The target was the PIK helical domain of human phosphatidylinositol 4-phosphate 3-kinase C2 domain-containing subunit beta.

Target sequence: RYEFGSLREEDQRKLKDIMQKESLYWLTDADKKRLWEKRYYCHSEVSSLPLVLASAPSWEWACLPDIYVLLKQWTHMNHQDALGLLHATFPDQEVRRMAVQWIGSLSDAELLDYLPQLVQALKYECYLDSPLVRFLLKRAVSDLRVTHYFFWLLKDGLKDSQFSIRYQYLLAALLCC

Starting minibinder sequence: GKRVRVITITLTPDGLFVEVSDEPEEDFPFDDDDDDFGLKFQQFTDKETGSPINILILIIRINQ

Co-folded model of the target and the binder:
């Protein structure tokens, strides 16, 4: 049975110390090994999933079943942690699809609070046809406040010298609605 | 019959082009999970120039 509390107290402390780092960039190889070895015990710990996934030794096709089994067993994910999976570190489309699925429970009012971060996450998409693009367009079509704020965030984002084709497409789509 | 608004956004090296039309819904079926909203992406190479052409097609049910 994979419960965090069943781990030795020393292991619990070491894992909690790693989880407090708040940035994927600061994970050492020893941190990654420790997280990955105990990955099935971490499913109830707040903010742990992005760290555990970043610790995976390989993302090759042969390793993907283990990663997806882990994702299906994860029992605790808040919306901020789901945003962590929409970062450039996680290009895998199934991971990003699940992250979008988890943020799908946001009300339109709540979505407005997260919209700046979600629009920023569009810069990390490898494909024009992505779950995040589909989600944002669908929510914008359904709510005028989301459309208005999404439009202004996209327009502000055009000043980025790495202007993405997605921002141009999405602005055109919003103007035609 | 039921109608949809089809918005076609085409990105070429020469620019971004937008076409909007009202079409019969039977010609533009929605995805399984989207009764009111469809999104399609297409990419191909212009045979005359060799340049990539990216097309976004947005399909919205007209309820008014």
């Amino acid at each position: 049975r994979y419960e965090f509390g069943s781990l030795r107290e020393e292991d619990q402390r070491k894992l909690k110390d790693i989880m407090q780092k708040e940035s994927l960039y600061w994970l050492t190889d020893a941190d990654k090994k420790r997280l990955w070895e105990k990955r099935y015990y971490c499913h109830s710990e707040v903010s742990s999933l992005p760290l555990v996934l970043a610790s995976a030794p390989s993302w090759e096709w042969a390793c993907l079943p283990d990663i997806y089994v882990l994702l299906k067993q994860w029992t605790h994910m808040n919306h901020q942690d789901a945003l962590g999976l929409l970062h450039a570190t996680f290009p895998d489309q199934e991971v990003r699809r699940m992250a979008v699925q988890w943020i799908g429970s946001l009300s339109d009012a709540e979505l407005l609070d997260y919209l700046p971060q979600l629009v920023q996450a569009l810069k990390y998409e490898c494909y024009l046809d992505s779950p995040l693009v589909r989600f944002l367009l669908k929510r914008a079509v359904s709510d005028l406040r989301v459309t208005h704020y999404f439009f202004w965030l996209l327009k502000d984002g055009l000043k980025d010298s790495q202007f993405s084709i997605r921002y141009q497409y999405l602005l055109a789509a919003l103007l035609c609605c | 019959g039921k109608r949809v608004r089809v918005i076609t956004i085409t990105l070429t090296p020469d620019g971004l082009f937008v076409e909007v039309s009202d079409e019969p819904e039977e010609d533009f079926p929605f995805d399984d999970d989207d009764d009111d909203f469809g999104l399609k992406f297409q990419q191909f190479t212009d045979k005359e120039t060799g340049s990539p052409i990216n097309i976004l097609i947005l399909i919205i049910r007209i309820n008014q």

All structures and binding effects described here were computed rather than measured, and would need to be confirmed by experiment.

When Ile60→Leu was introduced into the starting binder, predicted binding improved. On strand 4, leucine lay against target Val141 and Cys177, as isoleucine had, while binder Asp34 gained packing against target Lys138. Moving the side-chain branch away from the backbone may have eased the nonpolar fit. This candidate became the incumbent, the best design so far.

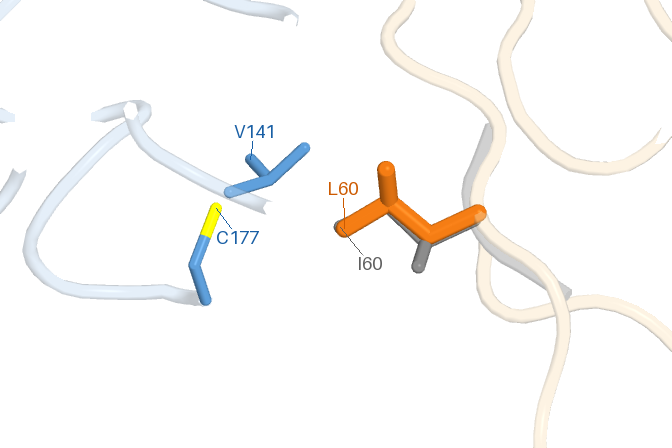
Ile60→Leu beside target Val141 and Cys177, with the old side chain in gray, the new one in orange and target residues in blue. The close-ups each come from a single predicted structure, whose polar contacts are dashed; the text goes by what most predictions agree on, which may be fewer bonds.

In the next candidate, Leu39→Ile + Leu60→Arg made the binder neither more nor less sticky in the model. Ile39, on strand 3, kept the backbone hydrogen bond to target Arg134 and extended its packing from target Arg134 and Leu137 to Lys138. Arg60 traded nonpolar contacts for a hydrogen bond to the backbone of target Cys177, and binder Asp31 lost a salt bridge to target Arg134. Gains and losses may have cancelled, and the incumbent stayed.

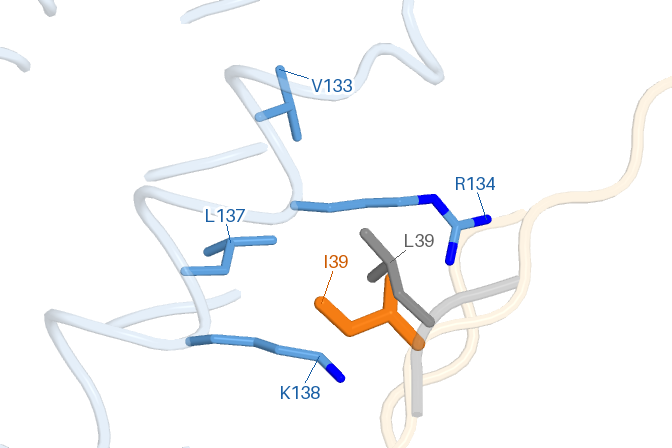
Leu39→Ile with target Val133, Arg134, Leu137 and Lys138.

Once Ile7→Val + Leu56→Met was introduced, the predicted interaction strengthened. The smaller Val7, on strand 1, still touched target Cys176 but no longer Cys177. On strand 4, Met56 kept the contact with target Tyr169, added a backbone hydrogen bond to it and reached target Leu137. Methionine's flexible length plausibly helped, although neither replacement was tested alone. Both were carried forward.

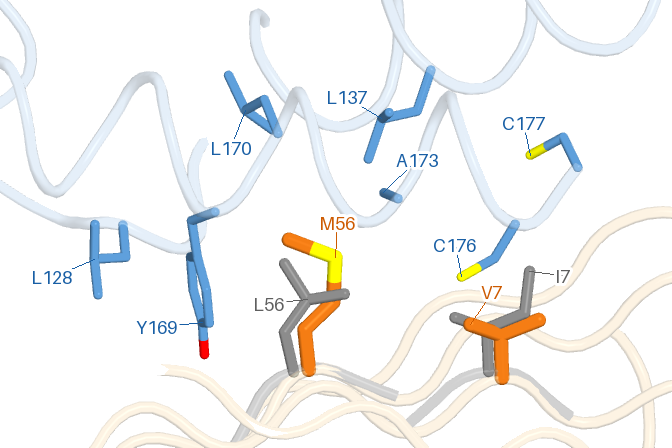
Ile7→Val + Leu56→Met among target residues including Leu137, Tyr169, Cys176 and Cys177.

When Ile9→Val + Leu39→Glu + Asn54→Leu was applied to the incumbent, predicted binding was greatly weakened, and the candidate was dropped. Binder Ile9 had rested on target Tyr169, Ala172 and Ala173, Leu39 on target Arg134 and Leu137, and Asn54 on target Leu128. No reliable bound structure emerged, so the new contacts could not be assessed.

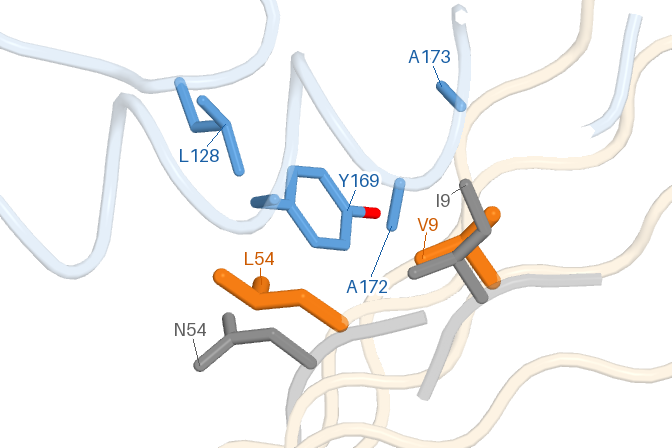
Ile9→Val + Asn54→Leu with target Leu128, Tyr169, Ala172 and Ala173.

Pro52→Leu left the binder's computed affinity about the same. Neither residue made a lasting contact with the target from this strand 4 position, although binder Leu16 lost contact with target Ala172. The replacement was not kept.

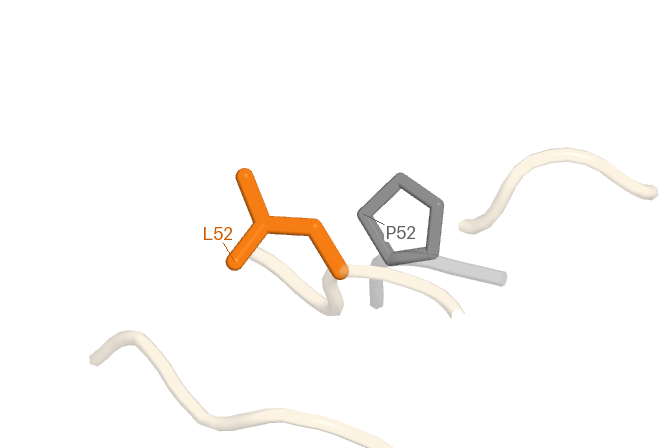
Pro52→Leu, with no target residue near enough to be drawn.

Once Leu39→Glu was introduced alone, the modelled interaction weakened sharply. The binder could no longer be placed with confidence, and the candidate was rejected. Despite the positive charge of target Arg134, this site seemed to need nonpolar packing against that residue and target Leu137, where burying a carboxylate would be costly. This replacement alone could have accounted for the loss in the earlier triple.

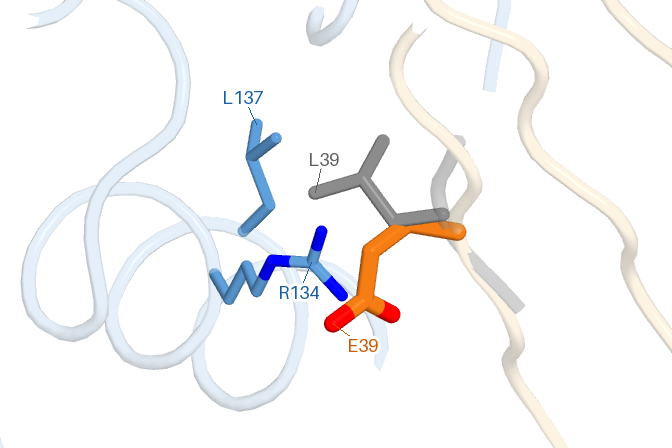
Leu39→Glu with target Arg134 and Leu137.

When Ile9→Tyr was introduced, predicted binding fell steeply, and no dependable complex was obtained. From strand 1, isoleucine had covered target Tyr169, Ala172 and Ala173. Alanines let a partner approach a helix closely, so there was probably little room for a large aromatic ring. Ile9 was retained.

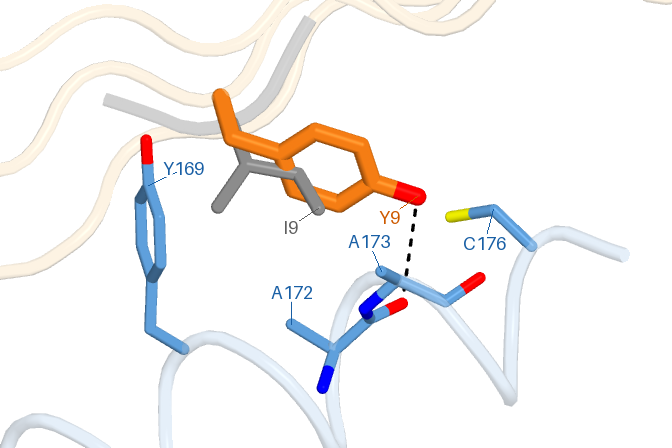
Ile9→Tyr with target Tyr169, Ala172, Ala173 and Cys176.

Leu11→Val + Phe37→Leu + Met56→Leu rendered the binder less sticky in the model. The shorter Val11, on strand 1, held target Tyr169 but lost Ile165, and Leu56 gave up target Leu137 and the backbone hydrogen bond to Tyr169. Leu37, on strand 3, preserved phenylalanine's contacts with target Leu137, Lys138 and Val141. Reduced reach at positions 11 and 56 was therefore a plausible but unproven cause. The incumbent stood.

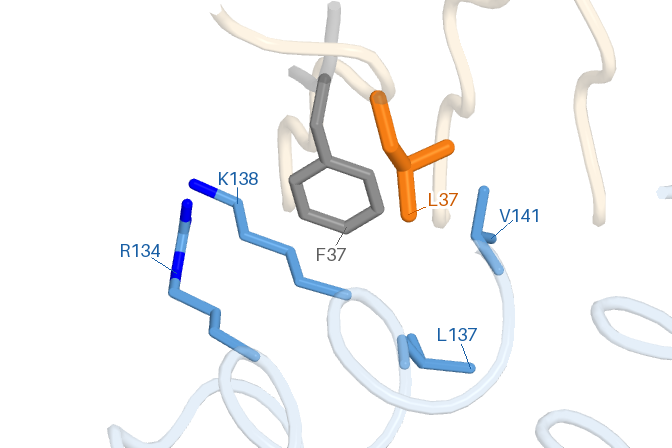
Phe37→Leu with target Arg134, Leu137, Lys138 and Val141.

Once Glu23→Ala + Leu39→Ile + Thr45→Ile was in place, the predicted interaction strengthened slightly. Binder positions 23 and 45, on strands 2 and 3, had no stable target contact before or after, and Ile39 reproduced leucine's interactions with target Arg134 and Leu137. Elsewhere, binder Met56 and Leu58 met target Ala173, while binder Val20 and Leu60 lost target Cys176 and Val141, respectively. These shifts did not clearly explain the small gain. All three replacements were kept.

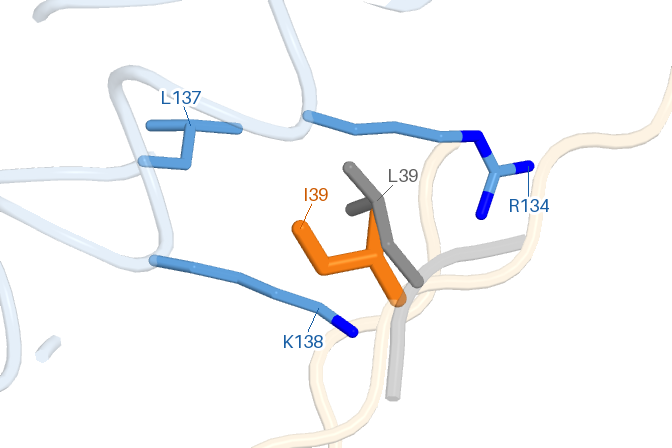
Leu39→Ile with target Arg134, Leu137 and Lys138.

When Ile9→Tyr + Leu11→Thr + Phe41→Asp was introduced, predicted binding was severely weakened, leaving no trustworthy bound structure. Tyrosine at position 9 had already been damaging alone. The other replacements put polar groups where binder Leu11 had met target Ile165 and Tyr169, and where Phe41, on strand 3, had met target Asp129 and Arg134. Their share of the loss could not be separated, and the candidate was discarded.

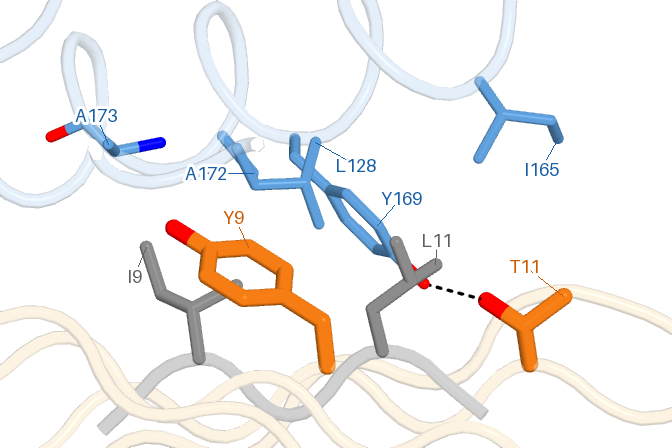
Ile9→Tyr + Leu11→Thr with target Leu128, Ile165, Tyr169, Ala172 and Ala173.

Leu11→Ile raised the binder's computed affinity and was adopted. The side chain stayed on target Tyr169 but exchanged target Ile165 for the loop residue Leu128. Binder Val20 regained target Cys176, although other contacts lapsed, including the backbone hydrogen bond from binder Met56 to target Tyr169. Because the two isomers are equal in size, the benefit probably came from shape.

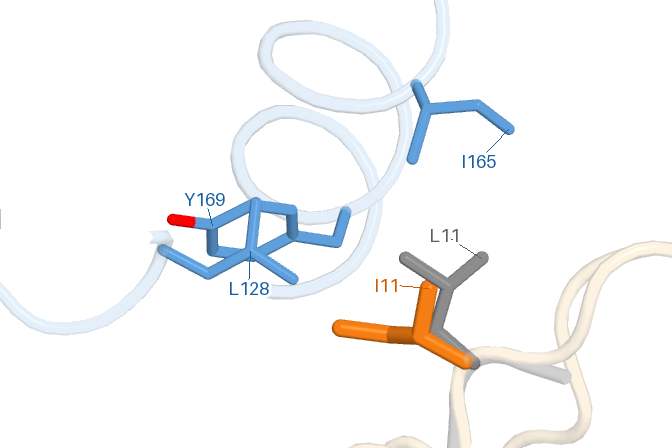
Leu11→Ile with target Leu128, Ile165 and Tyr169.

Once Leu16→Tyr + Asn54→Ile + Met56→Ile was introduced, the modelled interaction weakened greatly. Binder Leu16, on strand 2, had lain against target Gln168 and Tyr169, Asn54 against target Leu128, and Met56 against target Tyr169. Added bulk and branching may have crowded this region, but the new complex was too uncertain to show it. None of the replacements was kept.

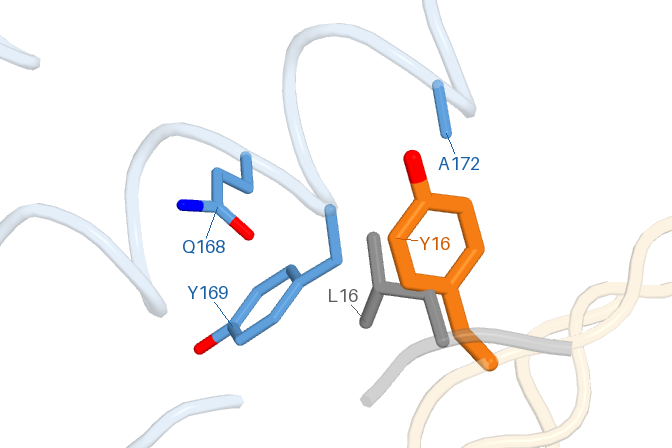
Leu16→Tyr with target Gln168, Tyr169 and Ala172.

When Asp36→Lys + Phe37→Leu + Asn54→Thr was applied, predicted binding improved. In a binder loop, Lys36 grazed target Val141 and Ser142, whereas aspartate had made no persistent contact. Leu37 retained target Leu137, Lys138 and Val141, and Thr54 retained target Leu128. With contacts so similar, the cause was unclear, though removing a negative charge in the vicinity of target Lys138 may have helped. This candidate became the incumbent.

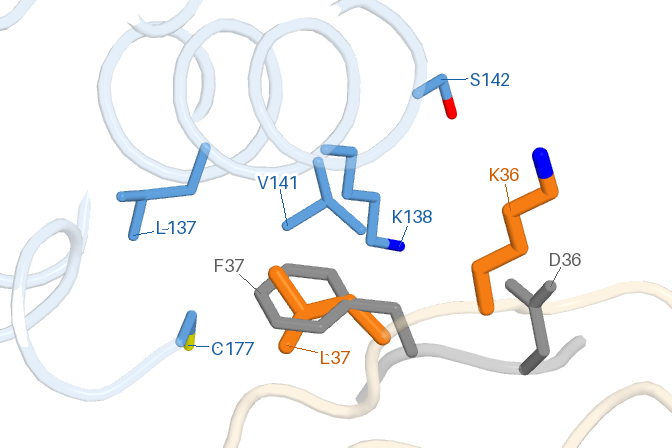
Asp36→Lys + Phe37→Leu with target Leu137, Lys138, Val141, Ser142 and Cys177.

Thr54→Phe made the binder less sticky in the model and was rejected. The ring still touched target Leu128 from strand 4, but binder Ile11 lost that residue. At target Cys176, binder Arg5 lost its hydrogen bond to the backbone, and packing passed from binder Val20 to Val18. The larger side chain may have shifted the sheet across the target.

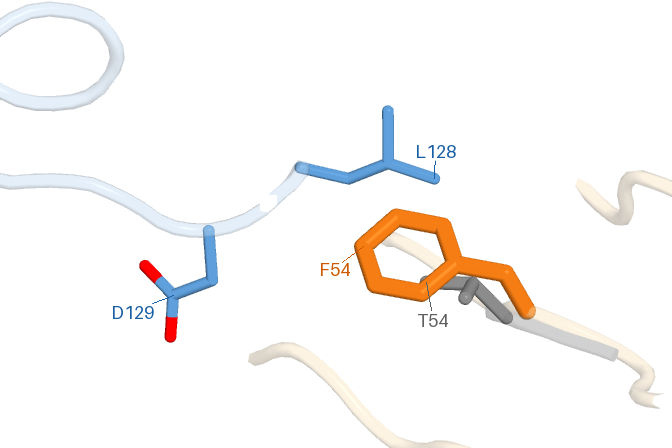
Thr54→Phe with target Leu128 and Asp129.

Once Ala23→Leu was introduced, the predicted interaction persisted essentially unaltered. Neither side chain engaged the target consistently, so the extra nonpolar surface apparently had nothing to cover. Contacts elsewhere were both gained and lost, and Ala23 was retained.

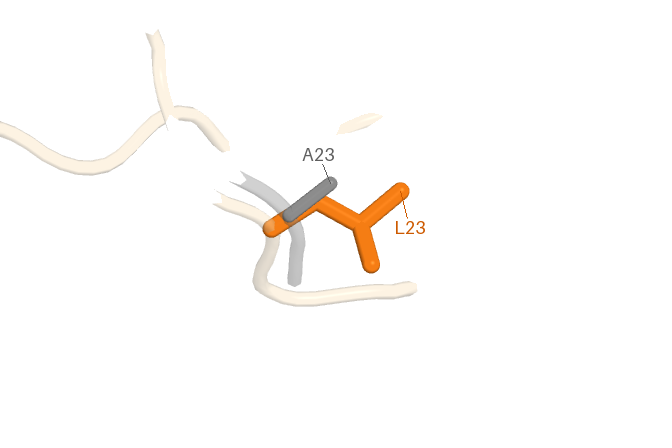
Ala23→Leu, with no target residue close enough to appear.

When Arg5→Val + Leu58→Ser was introduced, predicted binding dropped sharply, and the incumbent stayed. Arg5, on strand 1, had hydrogen-bonded to the backbone of target Cys176, and Leu58, on strand 4, had covered target Ala173. Valine's side chain cannot form such a bond, and serine offers little nonpolar surface. Either loss could have mattered, but no reliable complex was available to inspect.

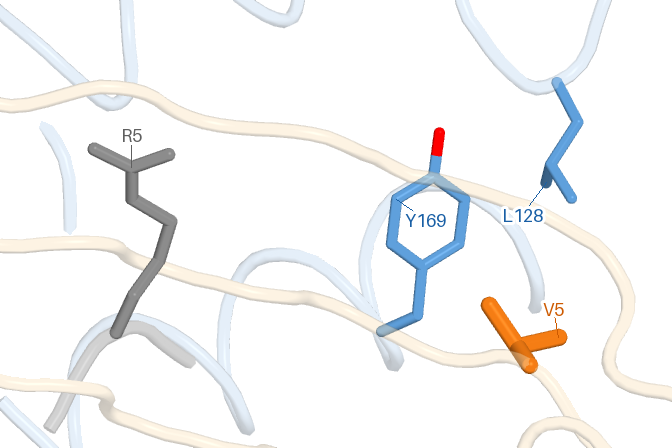
Arg5→Val, with the old binder superimposed on the new pose and target Leu128 and Tyr169 drawn.

The best design overall carried Ile7→Val + Leu11→Ile + Glu23→Ala + Asp36→Lys + Phe37→Leu + Leu39→Ile + Thr45→Ile + Asn54→Thr + Leu56→Met + Ile60→Leu. It was predicted to bind far better than the starting binder, through a confidently modelled interface.

Final sequence: GKRVRVVTITITPDGLFVEVSDAPEEDFPFDDDDDKLGIKFQQFIDKETGSPITIMILILRINQ

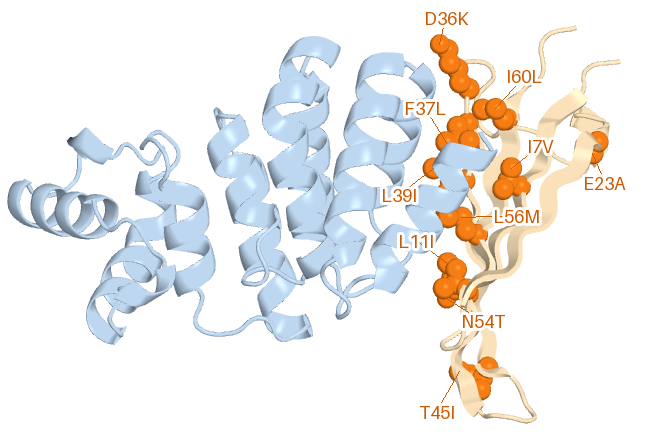
The final complex, with the target in pale blue, the binder in pale orange and side chains differing from the start as orange spheres.

The predictions favored a sheet presenting mostly medium-sized nonpolar side chains to the target's helices. Binder Ile9 and Leu58 covered the target's Ala172 and Ala173 patch, and binder Ile11, Leu16 and Met56 surrounded target Tyr169. Binder Leu37 and Ile39 lay along target Leu137 and Lys138, with a backbone hydrogen bond from Ile39 to target Arg134. At one edge, binder Val7, Val20 and Leu60 met target Cys176 or Cys177, supported by a hydrogen bond from binder Arg5. At the other, the binder's aromatic Phe41 and small Thr54 met target Leu128.

The predictions argued against glutamate at binder position 39, tyrosine at 9 and phenylalanine at 54, each unfavorable alone. Polar residues at 11, 41 and 58, tyrosine at 16 and loss of Arg5 were suspect only from combinations, and leucine at the noncontacting positions 23 and 52 brought no clear benefit. Within the interface, the predictions mainly rewarded modest changes of length and branching that preserved nonpolar packing.